# A nanobody against a helix-hairpin-helix protein from Flavobacteriales

The starting design is a 121-residue nanobody (VHH) aimed at a helix-hairpin-helix domain-containing protein from Flavobacteriales, whose sequence here may cover just one domain. All structures and binding outcomes are computed predictions, not measurements.

Target: MPREKLTEEDLLKAGIGYSLIADTKYFSVKEIKNVFPNMKFNIDNIRDHPEIGRCVRVVDIEPMTDFDISIRKFNRKK

Starting design: QVQLVESGGGSVQAGGSLRLSCAASGVTSDIDYMGWFRQAPGKQREFVAAINTGDGTTYYADSVKGRFTITRDNAKNTMYLQMDSLKPEDTAVYYCNAETPLDDTIVREYWGQGTQVTVSS

This is the structural model for those sequences.
Amino acid sequence: MPREKLTEEDLLKAGIGYSLIADTKYFSVKEIKNVFPNMKFNIDNIRDHPEIGRCVRVVDIEPMTDFDISIRKFNRKK
Amino acid sequence: QVQLVESGGGSVQAGGSLRLSCAASGVTSDIDYMGWFRQAPGKQREFVAAINTGDGTTYYADSVKGRFTITRDNAKNTMYLQMDSLKPEDTAVYYCNAETPLDDTIVREYWGQGTQVTVSS
Repeated sequence: MPREKLTEEDLLKAGIGYSLIADTKYFSVKEIKNVFPNMKFNIDNIRDHPEIGRCVRVVDIEPMTDFDISIRKFNRKK
Repeated sequence: QVQLVESGGGSVQAGGSLRLSCAASGVTSDIDYMGWFRQAPGKQREFVAAINTGDGTTYYADSVKGRFTITRDNAKNTMYLQMDSLKPEDTAVYYCNAETPLDDTIVREYWGQGTQVTVSS
């Protein structure tokens, strides 16, 4: 069984805002970052929505590894 | 979009060497990570090696340290995995992977279609 992964259901339970585009949910980037700051979100599509702003189709949600954190700290200073 | 194309896979005897290549094309300027994963039949995909495209720092799984070397050329569009002292347990499909960040926790991930590596005893 996958360990510590989250699913779309977890986003819905957390009340993350989304829009429906062609029956596909696109979740608010701002809310994802606010509610799940220590999770890495793999996405495959981006939309800009007039009410919720930048939103994304989420493919996978995993805990940030030490490797991920190391890369992000370096690249954030850019 | 980014497209990744692997090459260099094949069959070798134990103790042999192979060099895998991963050519990235498309909008590649935002790639902040390139790496290799592998998956043997009946096993979960596992991390092999990665390179931070910003500062060139490399990372290796313990199982390959000292035997595999990841590099990236000056054009910054092709990554290589030099695999030395190959063992039968290195047999797997090897996938090239890249990430482009939307921000520090949201990434767009790209994968190649994989290249088979087979190591015979």

Residues are numbered sequentially along each chain, not by an antibody scheme. The binder's CDR3 lies along a target strand, with Thr105 and Val107 making backbone hydrogen bonds to the target's Phe41, and Val107 also to Ile43. From CDR1 and CDR2, the binder's Tyr33 and Tyr59 rest on the target's helical Phe67. Salt bridges reach the target's Lys33, Lys40 and Arg72.

## CDR3 and CDR1 at the target's strand and helix

Step 1 is R108P. The binder's Arg108, in CDR3, lies against the target's Ile43 and Ile46. The variant underperforms the starting design in silico and has no reliable docked position. Proline lacks arginine's reach and restricts the backbone, and either may matter so near the paired strands.

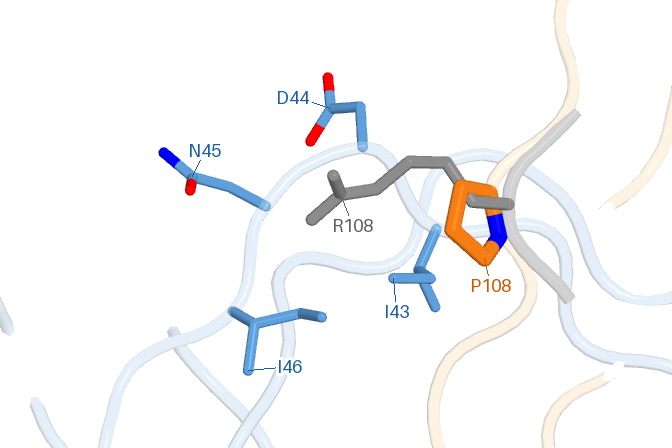
R108P overlaid on the earlier pose near Ile43, Asp44, Asn45 and Ile46, with the old side chain gray, the new one orange and target residues blue. Only one of the repeated predictions is pictured each time, with dashes for its possible hydrogen bonds; some don't hold up in repeat predictions, and the text doesn't count them.

Step 2, D32N, removes the charge from a CDR1 aspartate that forms a salt bridge with the target's Arg72 and touches Asn75. Predicted binding is about unchanged. Asn32 keeps the Asn75 contact without the bridge, while the binder's Glu109 gains a backbone hydrogen bond to the target's Asn42. The bridge seems dispensable.

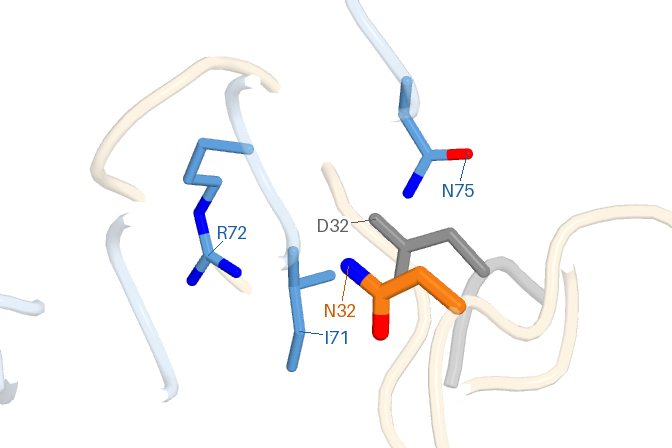
D32N beside the target's Ile71, Arg72 and Asn75.

Step 3, R108A, trims the side chain lying on the target's Ile43 and Ile46 to a methyl group. This is predicted to destabilize the complex, and the binder's placement becomes uncertain. Alanine suits most backbone shapes, so the loss points to the arginine side chain itself.

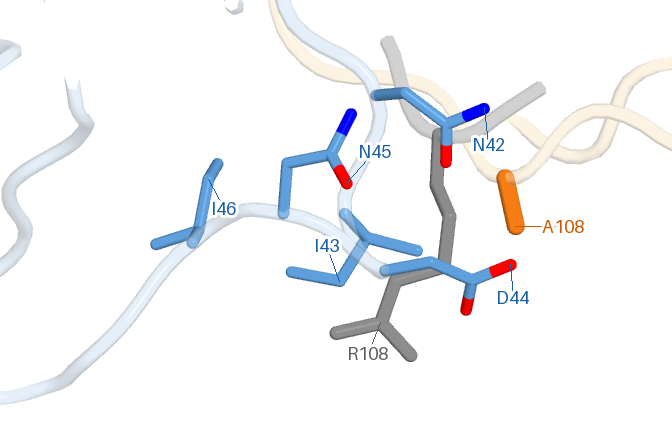
R108A with the target's Asn42 through Ile46.

Step 4 combines N52S/E99P/T105N. In the binder, Asn52 grazes the target's Ile71, Phe74 and Asn75; Glu99 bridges to Lys40 and Arg72 but sits near the like-charged Asp68; and Thr105 pairs with the Phe41 backbone. The variant ties the running best in silico. Ser52 only brushes Asn75 and Pro99 has no lasting contact, though Glu109 takes up a bridge to Lys40. Asn105 adds hydrogen bonds to the target's Phe36 and Met39 backbone. Gains and losses may be cancelling.

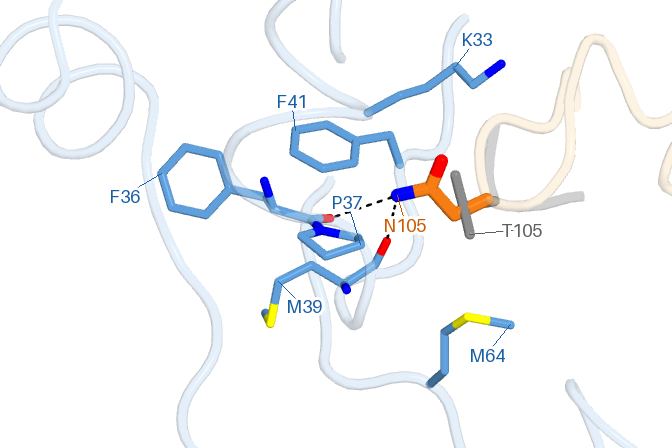
T105N among the target's Lys33, Phe36, Pro37, Met39, Phe41 and Met64.

Step 5, D32S, puts a small hydroxyl side chain in place of the aspartate that meets the target's Arg72 and Asn75. The prediction is again level. Ser32 still touches Asn75, the binder's Thr105 reaches Met64, and Glu109 gains bonds to Lys40 and Asn42. Position 32 appears to need no charge in this pose.

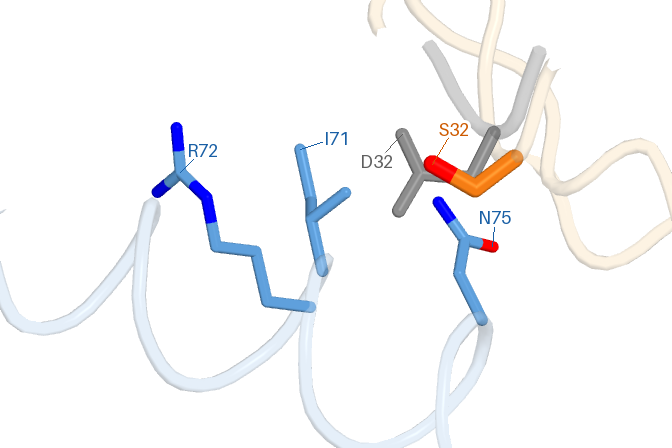
D32S near the target's Ile71, Arg72 and Asn75.

Step 6 tries R108T, a short, branched residue where arginine covers the target's Ile43 and Ile46. It underperforms in silico, with no dependable pose. Threonine generally favors strands, but that apparently cannot replace length or positive charge.

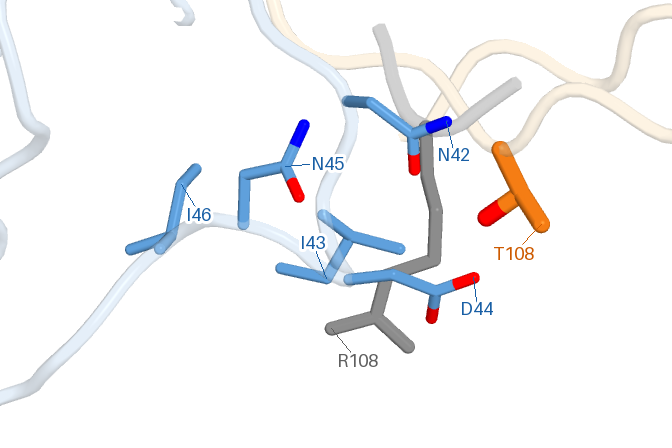
R108T alongside the target's Asn42 through Ile46.

Step 7 joins G54K/D103A/R108N. The binder's Gly54, in CDR2, has no persistent target contact, Asp103 forms a salt bridge with the target's Lys33, and Arg108 meets Ile43 and Ile46. The set is predicted to destabilize the complex, and its docking is unresolved. Losing Arg108 could be enough, so the cost of the other changes is unknown.

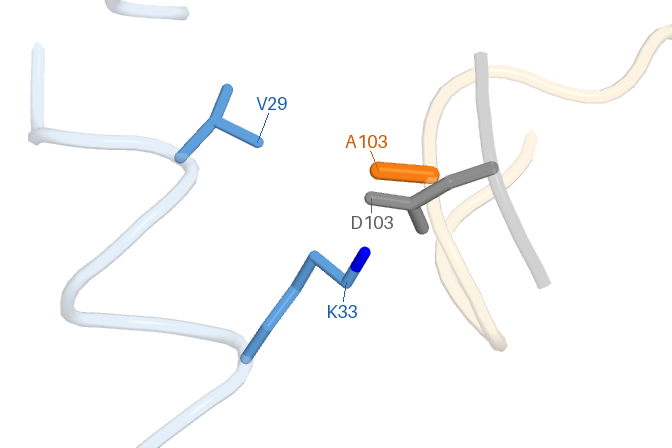
D103A superimposed on the earlier pose, with the target's Val29 and Lys33.

Step 8 is E99R/T105P/E109Q, all in CDR3. Glu99 bridges to the target's Lys40 and Arg72, Thr105 pairs with Phe41, and Glu109 hydrogen-bonds to Asn42. In silico the variant underperforms and finds no trustworthy arrangement. Proline has no backbone NH to donate in strand pairing, and Arg99 would bring positive charge toward basic residues. Either could contribute.

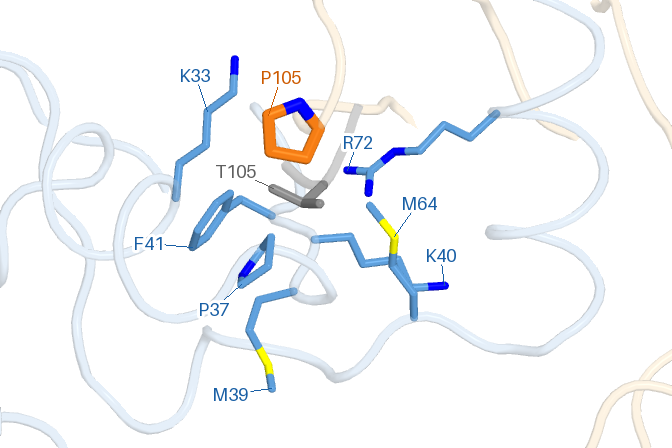
T105P with the target's Lys33, Pro37, Met39, Lys40, Phe41, Met64 and Arg72.

Step 9, R108E, reverses the charge of the residue against the target's Ile43 and Ile46. The change is predicted to destabilize the complex and leaves the pose in doubt. Repulsion from the target's Asp44 is possible, but neutral replacements also lose, so removing the long, basic side chain is the simpler explanation.

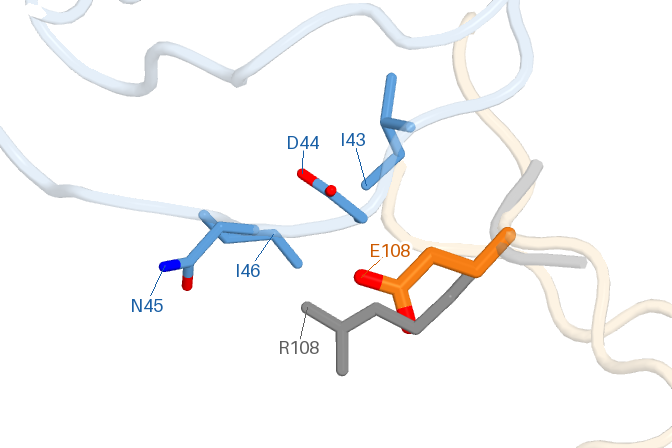
R108E placed on the earlier pose beside the target's Ile43 through Ile46.

Step 10 makes I106S. The binder's Ile106 sits in a hydrophobic patch formed by the target's Val29, Ile32, Phe41 and Ile43. Serine underperforms in silico, and no convincing pose emerges. A small polar group probably leaves this patch unfilled.

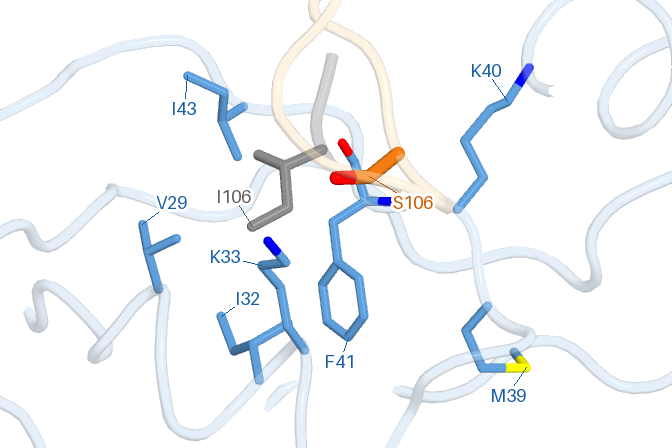
I106S overlaid on the earlier pose among the target's Val29, Ile32, Lys33, Phe41 and Ile43.

Step 11 makes T105N alone, at the residue whose backbone pairs with the target's Phe41. It outperforms the starting design in silico and becomes the running best. Asn105 preserves the pairing and adds hydrogen bonds to the backbone of the target's Phe36 and Met39, while the binder's Glu109 settles against Asn42. The amide likely reaches backbone groups that threonine cannot. This suggests that the other changes in step 4 together offset its benefit.

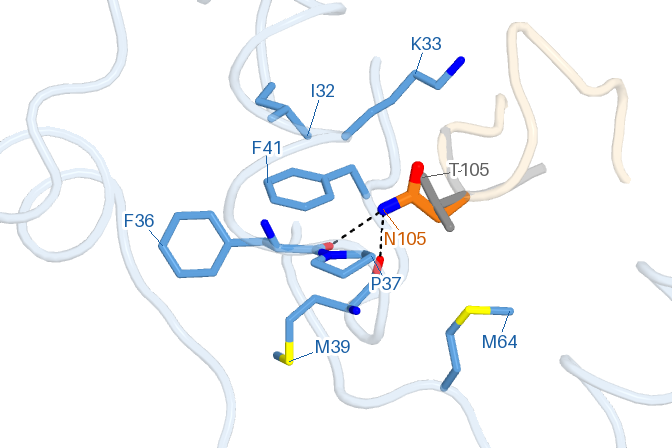
T105N with the target's Ile32, Lys33, Phe36, Pro37, Met39, Phe41 and Met64.

## CDR2 and CDR3 around Arg72 and Phe74

Step 12 is D104I. In the running best, the binder's Asp104 only skims the target's Arg72 and Asn75. The modelled complex is about as stable as before. Ile104 leans on Arg72, and the binder's Asp32 gains a backbone hydrogen bond to Asn75. The site seems to accept either chemistry, and Asp104 stays.

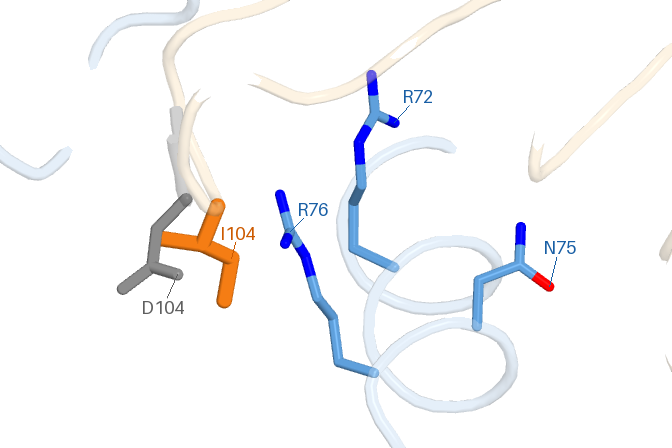
D104I near the target's Arg72, Asn75 and Arg76.

Step 13, D55S, shortens a CDR2 residue in marginal contact with the target's Phe74. It makes no clear difference in silico. Ser55 has no stable contact, which suggests that the aspartate contributes little.

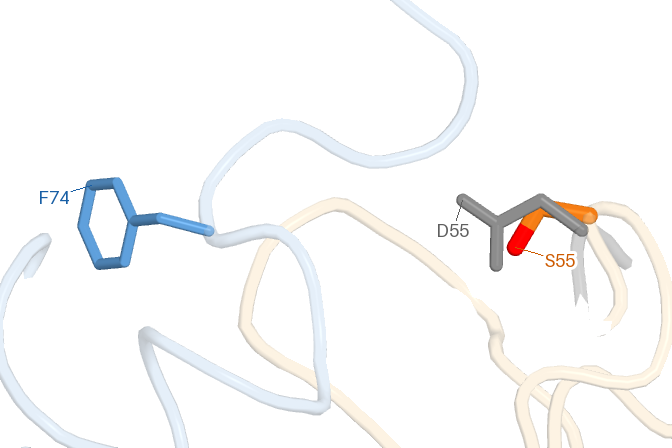
D55S beside the target's Phe74.

Step 14 brings N52V/Y59F/R108K. The binder's Asn52 brushes the target's Ile71 and Phe74, Tyr59 hydrogen-bonds to Ser70 and touches Ile71, and Arg108 now rests on Asp44, bonding to its backbone. The variant matches the running best in silico and is not kept. Val52 and the binder's Thr57 meet Phe74, Phe59 gives up the hydrogen bond but covers Phe67 and Ile71, and Lys108 reproduces arginine's contacts. Lysine's similar length and charge may explain the tolerance, although the accompanying changes and Asn105 could mask a cost.

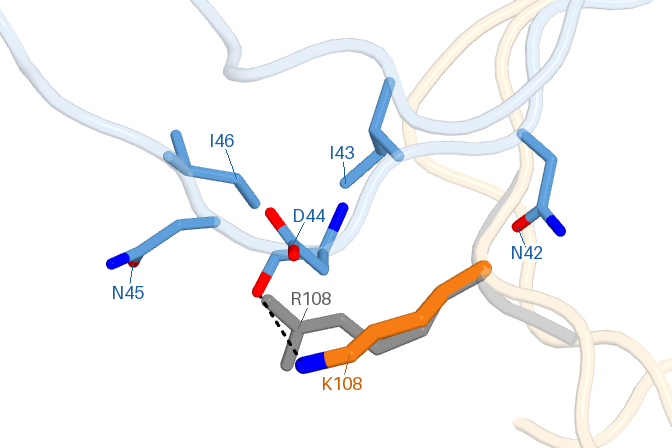
R108K with the target's Asn42 through Ile46.

Step 15, P101I, replaces a CDR3 proline that has no regular contact with the target. It outperforms the running best in silico by a large margin and is carried forward. The pose shifts, and the binder's Leu102 and Arg108 come to rest on the target's Ile43. Ile101 itself only grazes Ile71 and Arg72, too little to explain the gain. Releasing proline's backbone constraint may let the loop seat better.

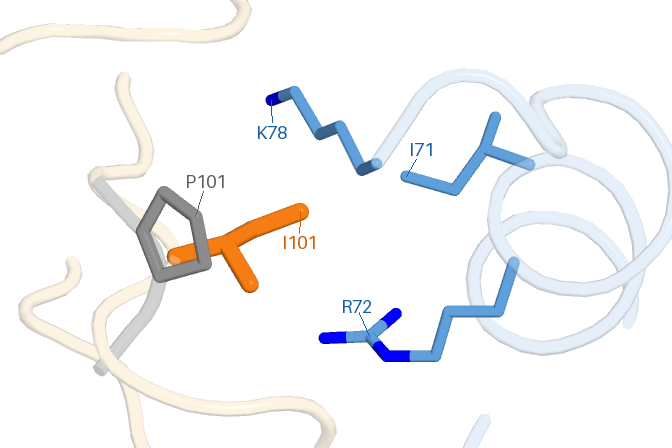
P101I near the target's Ile71, Arg72 and Lys78.

Step 16 makes T100R at the neighboring position, which also lacks a consistent target contact. Predicted stability holds level, and the change is not kept. Arg100 finds no partner either, which may be why it matters little, although the binder's framework Arg45 gains a salt bridge to the target's Glu62.

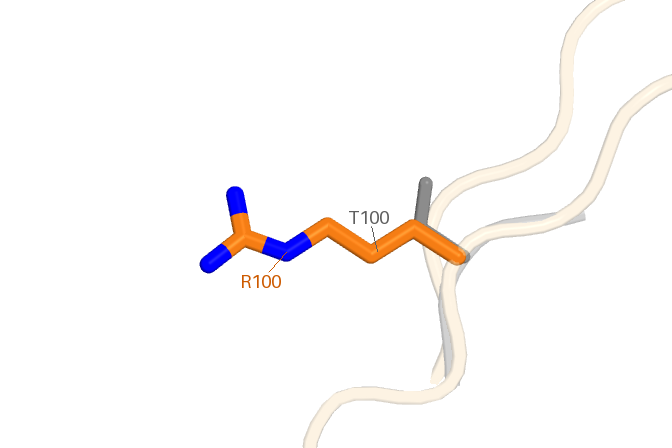
T100R, with no target residue close enough to be drawn.

## The Phe67–Phe74 face and the Phe41 strand

Step 17 combines Y33L/I101W/N105V. The binder's Tyr33 covers the target's Phe67 and Ile71 and hydrogen-bonds to Asn75, while Ile101 skims Ile71 and Arg72. Asn105 bonds to the Phe36, Met39 and Phe41 backbone and touches Met64. The set is predicted to destabilize the complex severely. Leu33 retains only Ile71, and Trp101 presses on Met64, Ile71 and Arg72. Val105 meets Lys33 and keeps the Phe41 pairing but loses the other hydrogen bonds, and Glu109 loses its bridge to Lys40. The missing ring and amide are plausible causes, as is tryptophan's bulk.

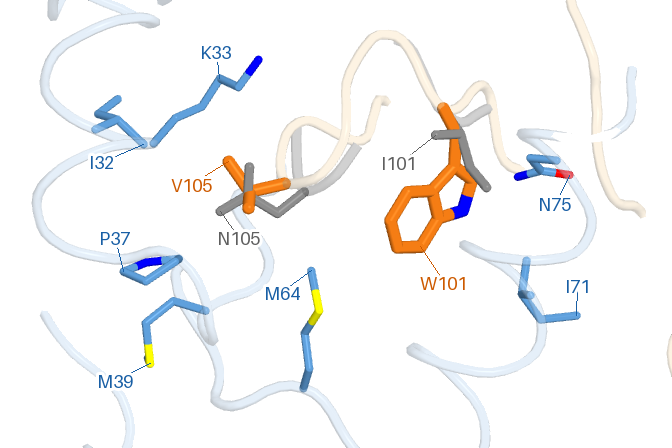
N105V and I101W among the target's Ile32, Lys33, Pro37, Met39, Met64, Ile71 and Asn75.

Step 18 is Y33F/E99P/T100R. The binder's Tyr33 meets the target's Phe67, Ile71 and Asn75, Glu99 bridges to Lys40 and Arg72 near Asp68, and Thr100 has no regular partner. The variant outperforms the running best in silico and replaces it. Phe33 loses the Asn75 hydrogen bond but spans Phe67, Ile71 and Phe74, while Pro99 just brushes Ile71. Arg100 lies against the target's Arg76 despite their like charges. The binder's Asp32 bridges to Arg76 and Arg45 to Glu62, while Asp104 loses a backbone bond to Arg72 and Arg108 leaves Ile43. Broader aromatic contact and relief of the Asp68 repulsion may help, but no change can take sole credit.

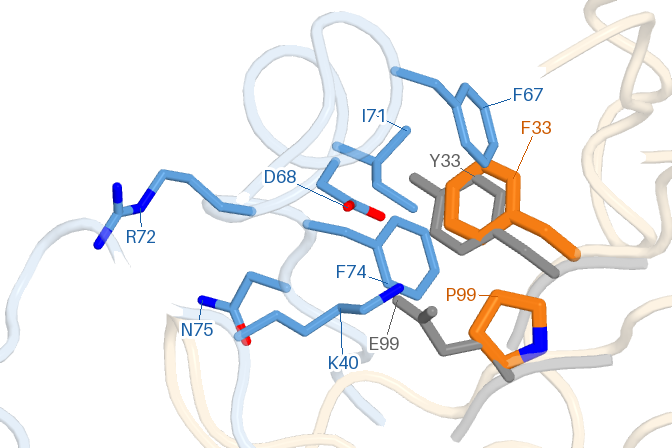
Y33F and E99P with the target's Lys40, Phe67, Asp68, Ile71, Arg72, Phe74 and Asn75.

Step 19 makes R100K/N105S/E109N. The binder's Arg100 touches the target's Arg76, and Asn105 bonds to the Phe36, Met39 and Phe41 backbone. Glu109, near Asp68, bridges to Lys40 and bonds to Asn42. The variant underperforms by a wide margin in silico. Lys100 loses contact, Ser105 drops the Phe36 bond, and Asn109 holds Asn42 but not Lys40. The binder's Asp32 switches from Arg76 to Lys78, Tyr59 leaves Ile71, and Ile101 trades Phe74 for Asn75. As in step 17, the amide at 105 and the Lys40 bridge disappear together, so either may be involved.

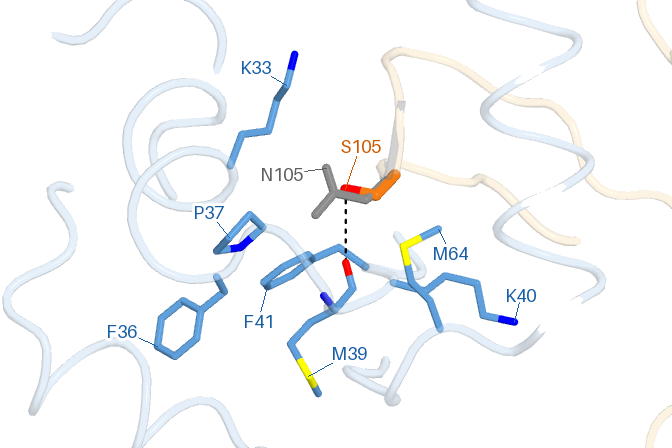
N105S among the target's Lys33, Phe36, Pro37, Met39, Lys40, Phe41 and Met64.

## What this target wants from a binder

The overall best design comes from step 18 and carries Y33F/E99P/T100R/P101I/T105N. It far outperforms the starting design in silico, and its interface is predicted with confidence.

Final design: QVQLVESGGGSVQAGGSLRLSCAASGVTSDIDFMGWFRQAPGKQREFVAAINTGDGTTYYADSVKGRFTITRDNAKNTMYLQMDSLKPEDTAVYYCNAPRILDDNIVREYWGQGTQVTVSS

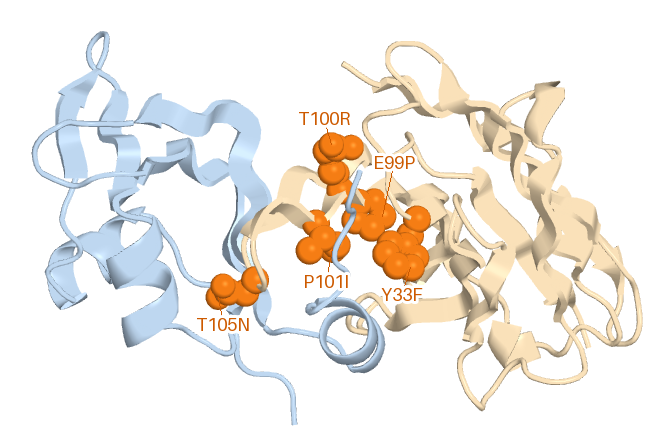
The whole final complex, with the target pale blue, the binder pale orange and side chains that differ from the start as orange spheres.

The predictions favor a CDR3 that pairs with the target's Phe41–Ile43 strand through binder positions 105 and 107. They favor asparagine at 105 to reach the Phe36 and Met39 backbone, and a substantial hydrophobic side chain at 106 to cover Ile32, Phe41 and Ile43. Isoleucine at 101 is strongly preferred to proline. Position 108 favors a long, basic residue, although Arg108 is not among the final design's main contacts.

On the target's Phe67, Ile71 and Phe74, the best model places nonpolar surface: the binder's Phe33, Tyr59 and Ile101, helped by Phe47 and Ala50. Around these patches, the binder's Asp32, Asp103, Asp104 and Glu109 meet basic target residues, while Arg45 meets Glu62. Not every acid seems necessary, since positions 32, 55 and 104 tolerate neutral replacements in earlier poses, and the best design does without Glu99.

The predictions argue against serine at 106 and against short, acidic or proline residues at 108. Less certainly, because the evidence comes from combined changes, they discourage losing the ring at 33, the amide at 105 or the charge at 109, and placing tryptophan at 101.